Student: The target is a carrier domain-containing protein from Paenibacillus: MDESAVKETVIRSLEDVLEKKIPSIEECNLINEGLDSFKLLNLLVLLEEELNFEFEDHDLAPENFTTLAAFMNMLSKYNVDTS

The starting nanobody, numbered sequentially, is: EVQLQASGGGLVQAGGSLRLSCAASGRLPPYAIFAWFRQAPGKEREFVTAILLIVDFTSYTDSVKGRFTISRDNAKNTVYLEMNSLKPEDTAVYYCATMEVVREQGGKLEVSEEYWGQGTQVTVSS

Here is the predicted structure of the unmutated complex.
């Protein structure tokens, strides 16, 4: 599984739930870009389907969703699959 | 089925504090969101704050940021709204709500059911 492909999927999913392109997505604070409790729920469910895995409760901490880097670090534990 | 009991409203002077509670009975879904809304006389109901329980991820409308805090007590299936630095414009009936969602084909979520508590009146005098 290619980490770059996972990252592209995450970025696409973020832009989908936020309903906009985010040119600064590598550096931005996702909350400042509009991520809220409802959009985060939508994102989690979408990614479980797209990457064919289930999040474990202990990994779901709010700080993991403030930046793309934190999110990708949390995902690295799961060996997810984009195909 | 989920039933919600909101309590803790009352009359308080401007600058004061109140704590609202929303107790849930029944089984909560794994992806539960609890939210507080308020409705002032002559106005439409507006979003105040929400928490996505599984993440403890909180969201606030701009007018209450820094003054209101949503939190939960896992042991009691209860969500709280701590309101500090209250202003007369915070006067409203406050409602708690929880939402169940289902996954549609294609991964998008749709609200399948909304559960609302009865409101609790908050009055802030000057």
């Amino acid at each position: 599984m290619d980490e770059s492909a996972v990252k592209e999927t995450v970025i696409r999913s973020l832009e989908d739930v936020l309903e906009k392109k985010i040119p600064s997505i590598e550096e931005c604070n996702l909350i400042n870009e509009g991520l809220d409790s409802f959009k985060l729920l939508n994102l989690l469910v979408l990614l479980e389907e797209e990457l064919n895995f289930e999040f474990e409760d202990h990994d779901l901490a709010p700080e993991n969703f403030t930046t793309l880097a934190a999110f990708m670090n949390m995902l690295s534990k799961y060996n997810v699959d984009t195909s | 089925e989920v039933q919600l009991q909101a309590s803790g409203g009352g009359l308080v002077q401007a600058g004061g504090s109140l704590r609202l509670s929303c107790a849930a009975s029944g089984r909560l879904p794994p992806y539960a969101i609890f939210a507080w809304f308020r409705q002032a006389p002559g106005k439409e109901r507006e979003f105040v704050t929400a928490i996505l329980l599984i993440v403890d991820f909180t969201s606030y409308t701009d007018s209450v940021k820094g003054r209101f805090t949503i939190s939960r007590d896992n042991a009691k299936n209860t969500v709280y709204l701590e309101m500090n630095s209250l202003k007369p414009e915070d006067t409203a009936v406050y409602y708690c709500a929880t939402m169940e969602v289902v996954r549609e084909q294609g991964g998008k979520l749709e609200v399948s059911e909304e559960y609302w508590g009865q409101g609790t009146q908050v009055t802030v005098s000057s």

Tutor: All structures and outcomes here are model predictions, untested by experiment.

Student: Can I51K/R103K/L109V be regarded as beneficial for engaging the target?

Tutor: No, it is predicted to be detrimental. In CDR3, K103 keeps target V45 and adds a salt bridge to target E49, while V109 reaches V45 too. Position 51 still only grazes the target, so the contacts don't explain the loss.

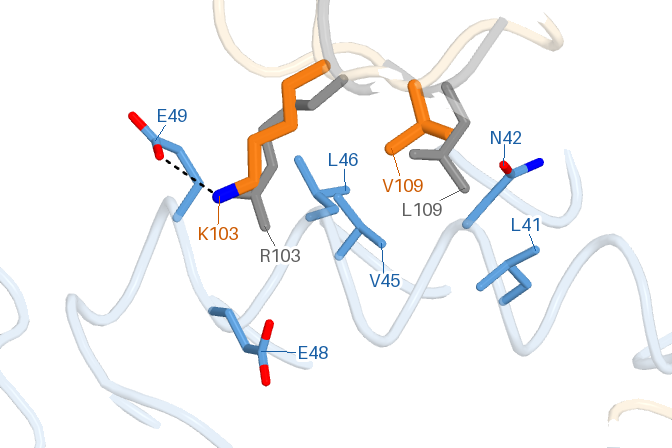
R103K/L109V near target N42, V45 and E49, with old side chains gray, new ones orange and target residues blue. Each close-up shows one of several predicted models, with close polar atoms joined by dashes; the description keeps to bonds found in a majority of the models.

Student: Is binding preserved, improved or reduced following V55L/R103A/G107S?

Tutor: Greatly reduced, in the prediction. A103 largely gives up target V45, though S107 gains a backbone hydrogen bond to target N42. In CDR2, L55 meets the same mostly hydrophobic patch as valine, but may fit it less well.

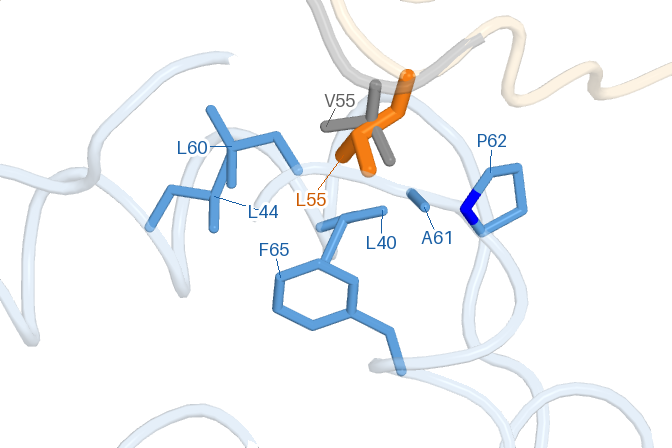
V55L beside target L40, L60, A61, P62 and F65.

Student: Say we engineer A50F/S59K into the binder. Gain, loss or no real change?

Tutor: A large predicted loss, with no reliable pose. In CDR2, A50 lies against target F38 and S59 hydrogen-bonds to target S37. Larger side chains may crowd this spot.

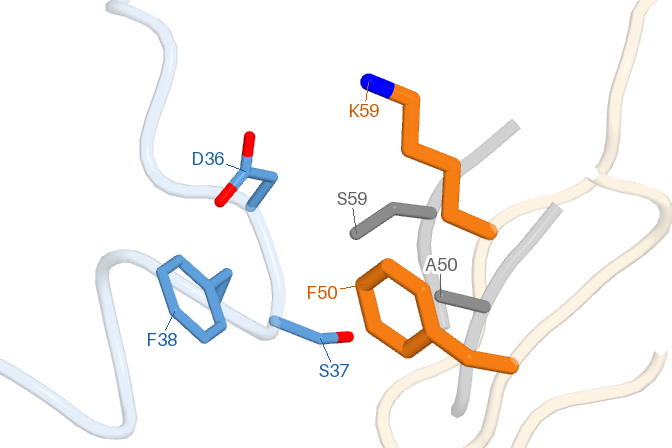
A50F/S59K near target D36, S37 and F38.

Student: Is the V55K/F57K/M99L version better than the running best?

Tutor: No, it is predicted to be a far poorer binder and cannot be placed confidently. V55 and F57 both cover target L40 and P62, where burying lysines would probably be costly. M99L, beside target F38, can't be judged separately.

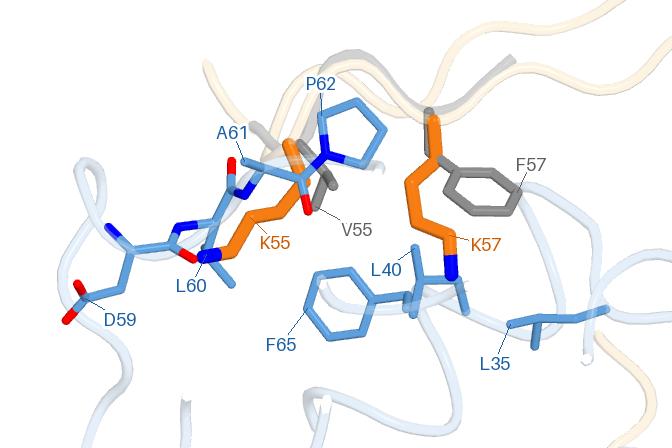
V55K/F57K overlaid on the earlier pose, near target L40, P62 and F65.

Student: Does A32T/V101P benefit engagement?

Tutor: Yes, it is predicted to be beneficial and becomes the running best. Position 32 still makes no lasting contact, and P101 rests on target L41 as valine did. Binder Y31, I33 and F47 add packing on target E48, S37 and F38, respectively. Proline may steady CDR3, though neither substitution is isolated.

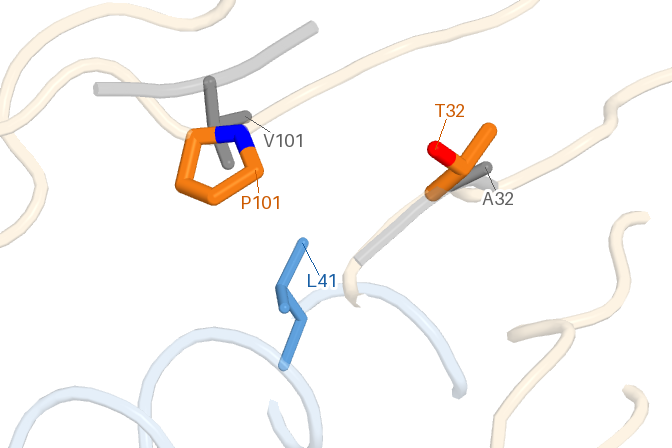
A32T/V101P with target L41.

Student: Is binding preserved, improved or reduced following V55D/S59L?

Tutor: Predicted binding is sharply reduced, and no dependable pose emerges. Aspartate brings charge to the target's hydrophobic patch around L60 and F65, while leucine lacks the hydroxyl that suits target S37. Either could be responsible.

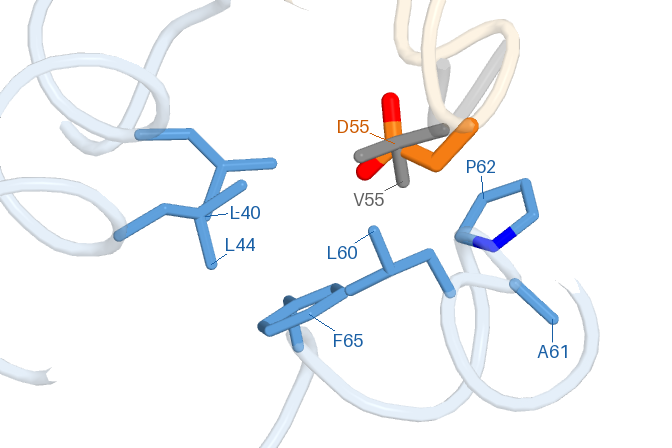
V55D overlaid on the earlier pose, near target L40, L60 and F65.

Student: Say we introduce I51F/P101L/L109F. Gain, loss or no real change?

Tutor: A large computed loss, with the pose left uncertain. I51 and L109 only brush the target, whereas P101 sits on target L41. Added bulk might disturb the loops, but the contacts cannot settle it.

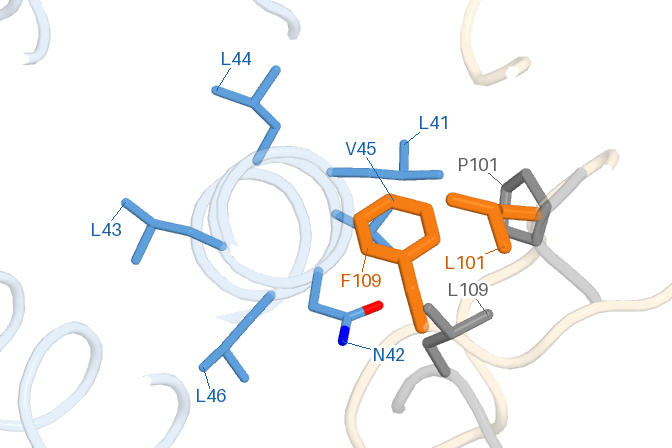
P101L/L109F overlaid on the earlier pose, near target L41, N42 and V45.

Student: Does M99F/E110W/S112L make a better binder than the running best?

Tutor: Yes, it is predicted to be better and is carried forward. F99 keeps methionine's contact with target F38, now with an aromatic ring. Positions 110 and 112 previously had no steady partner, but W110 lies on target N42 and V45, and L112 joins in on F38. Broader hydrophobic coverage by CDR3 plausibly explains their joint gain.

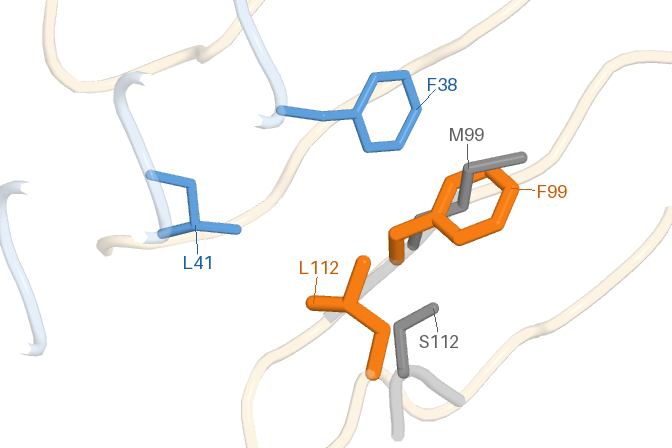
M99F/S112L beside target F38 and L41.

Student: Can Y31S/L112T be regarded as beneficial?

Tutor: No, it is modelled as detrimental. In CDR1, Y31 spans target L41, L44 and V45 and hydrogen-bonds to target E48, whereas serine scarcely reaches L41. T112 also lets go of target F38. Both smaller, polar residues probably leave too much uncovered.

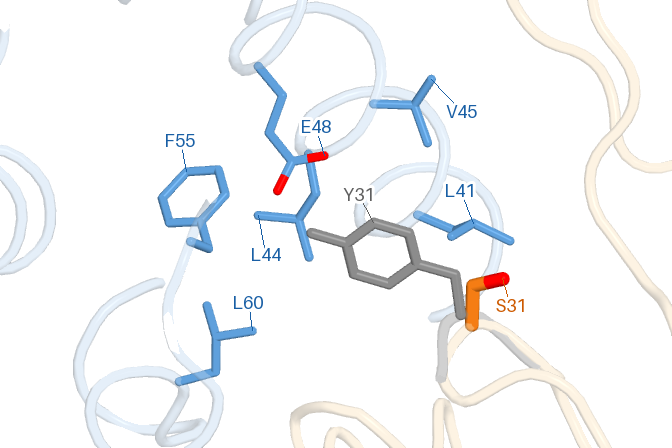
Y31S near target L41, L44, V45 and E48.

Student: What happens to binding following F57N/P101I/K108I?

Tutor: It is predicted to fall steeply. N57 adds hydrogen bonds to target S37 but loses the ring's packing on target I31, L35, D36 and P62, apparently a poor trade. I101 keeps proline's partners, and position 108 loses only a glancing contact.

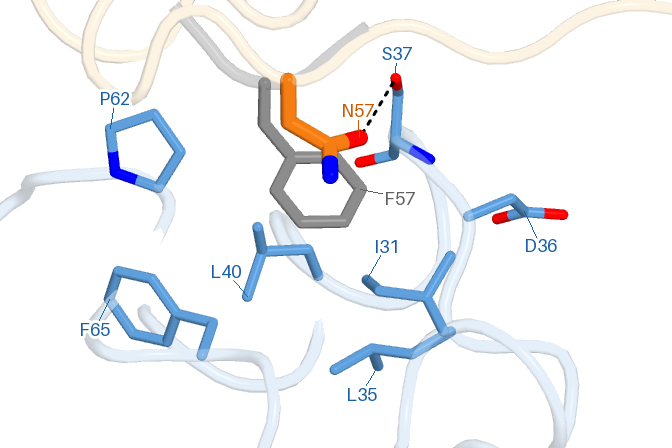
F57N near target I31, L35, S37, L40 and P62.

Student: Say we engineer in L52I/V55A/F57L. Gain, loss or no real change?

Tutor: A large predicted loss. I52 slips off target L40, A55 keeps only target F65, and L57 no longer reaches target P62. All remain hydrophobic, which suggests that size and shape matter here too.

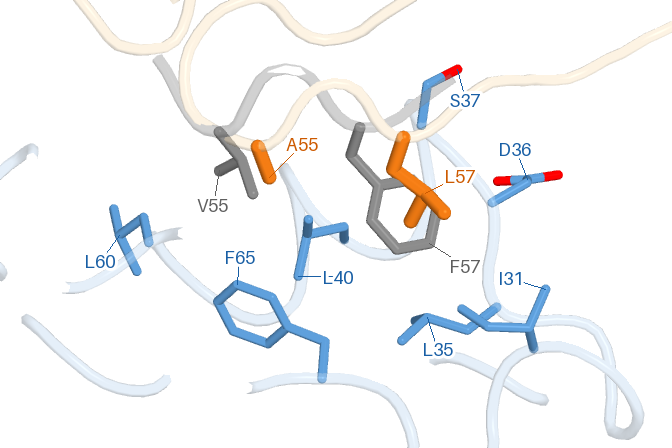
V55A/F57L near target L35, L40, L60 and F65.

Student: Is the I33V/Q105E version better than the running best?

Tutor: No, they are predicted to be on par, so the running best stays. V33 retains isoleucine's contacts with target S37, F38 and L41, and position 105 stays off the interface. New hydrogen bonds, from binder A50's backbone to target S37 and binder W110 to target E49, bring no clear benefit.

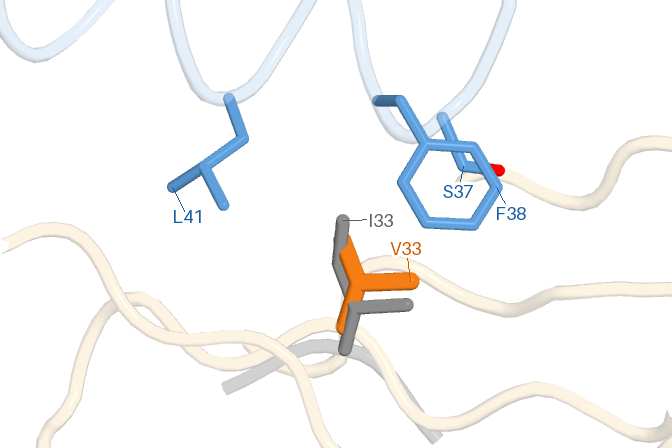
I33V beside target S37, F38 and L41.

Student: Is I54Y/F99M/P101R beneficial for engagement?

Tutor: No, it is predicted to be strongly detrimental. Y54 loses target L60, and neighboring V55 loses much of its patch. M99 still meets target F38, but R101 abandons target L41 and V45, a nonpolar surface presumably ill suited to arginine.

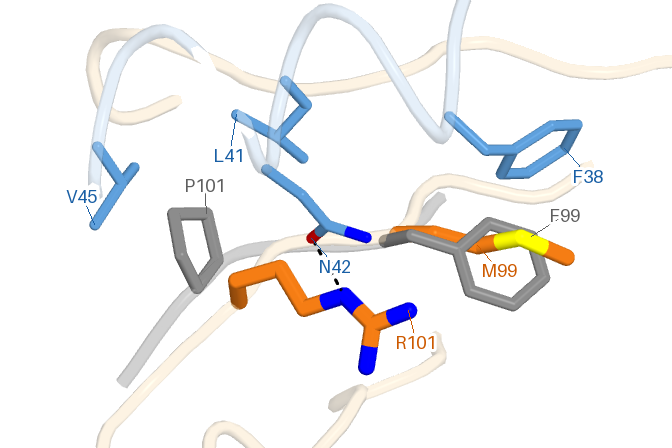
F99M/P101R near target F38, L41 and V45.

Student: Is binding preserved, improved or reduced following Y31V/F99M/W110I?

Tutor: Much reduced, by prediction. V31 holds only target L41 and loses the hydrogen bond to target E48. I110 leaves target N42 and V45, while M99 stays on target F38. The aromatics at 31 and 110 seem to supply reach that these smaller side chains lack.

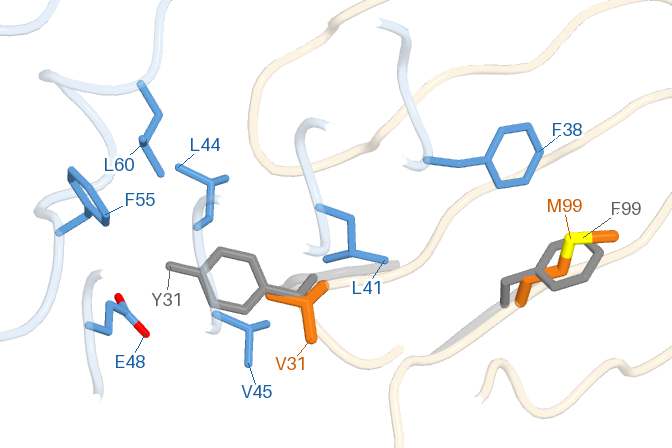
Y31V/F99M near target F38, L41, V45 and E48.

Student: Say we introduce P30R/I33V/D56G. Gain, loss or no real change?

Tutor: A predicted gain, giving a new running best. Where proline had no steady contact, R30 in CDR1 forms salt bridges with target E48 and D57 and hydrogen-bonds to target F55's backbone. V33 keeps its partners, and position 56 still just skims target P62. Since I33V made little difference alongside Q105E, arginine is the likeliest contributor, though losing D56's charge near an acidic target may also help.

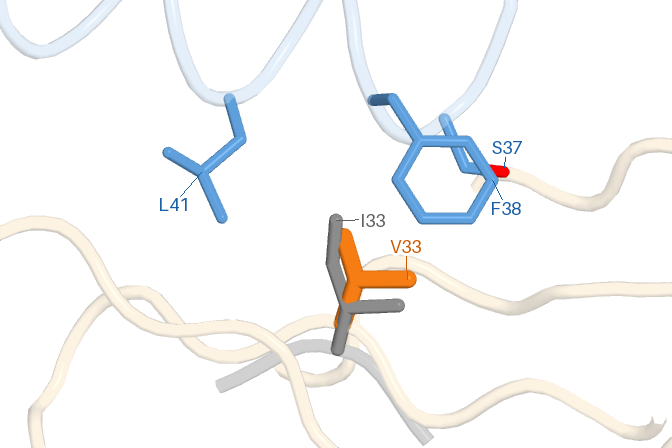
I33V with target S37, F38 and L41.

Student: Does L52W/I54G/F57M make a better binder than the running best?

Tutor: No, it is predicted to be far poorer, with no trustworthy pose. L52 fits against target L40 and L41, where tryptophan may be too bulky. Glycine removes the side chain that meets target L60, and methionine replaces F57's broadly packed ring.

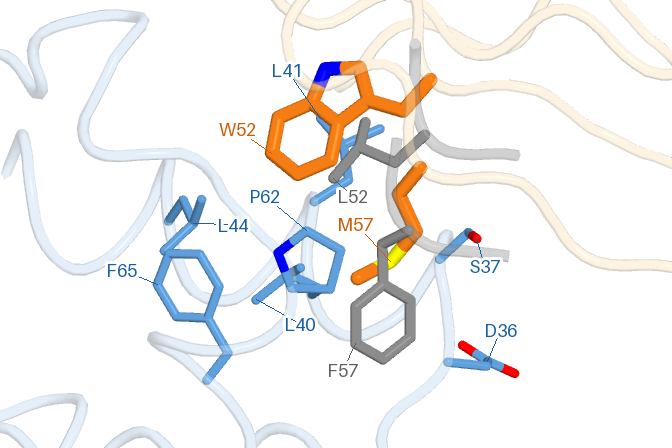
L52W/F57M near target S37, L40, L41 and P62.

Student: Can T32P/L112V be regarded as beneficial?

Tutor: No, it is predicted to be detrimental. L112 now rests on target L41, which the shorter valine fails to reach. P32 loses threonine's faint contact with that residue and might also strain CDR1.

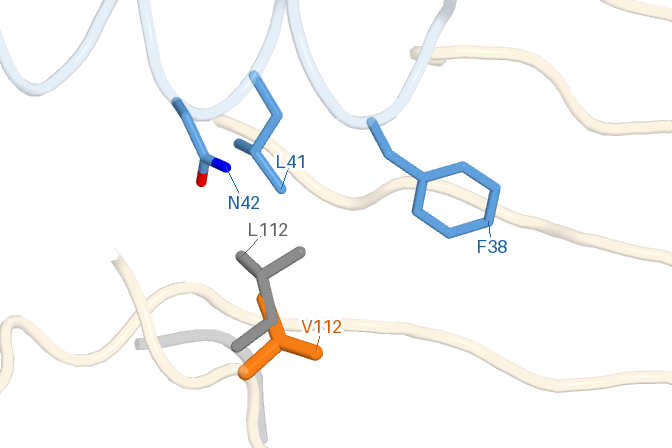
L112V near target F38, L41 and N42.

Student: Which candidate is best overall?

Tutor: The one carrying P30R/A32T/I33V/D56G/M99F/V101P/E110W/S112L, predicted to bind far better than the start, with a confidently modelled interface: EVQLQASGGGLVQAGGSLRLSCAASGRLPRYTVFAWFRQAPGKEREFVTAILLIVGFTSYTDSVKGRFTISRDNAKNTVYLEMNSLKPEDTAVYYCATFEPVREQGGKLWVLEEYWGQGTQVTVSS

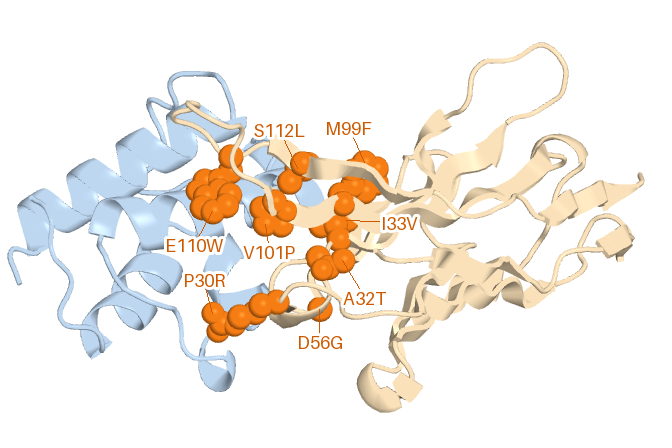
The final complex, with the target pale blue, the binder pale orange and side chains that differ from the start as orange spheres.

Student: What does this target want from a binder?

Tutor: The predictions favor a fitted hydrophobic core with polar edges. In CDR2, they favor L52, I54, V55 and aromatic F57 over the target's L40, L60, P62 and F65, with small A50 and hydrogen-bonding S59 beside target S37. Target F38, L41 and V45 suit the binder's aromatic Y31, F99 and W110, compact V33 and P101, and the longer L112. At the acidic edge, binder R30 pairs with target E48 and D57, and binder R103 with target E49.

The predictions argue against charge at binder positions 55, 57 or 101, extra bulk at 50, 52 or 59, and smaller residues at 31, 57, 110 or 112. Since substitutions always come in groups, each single-position preference remains an inference.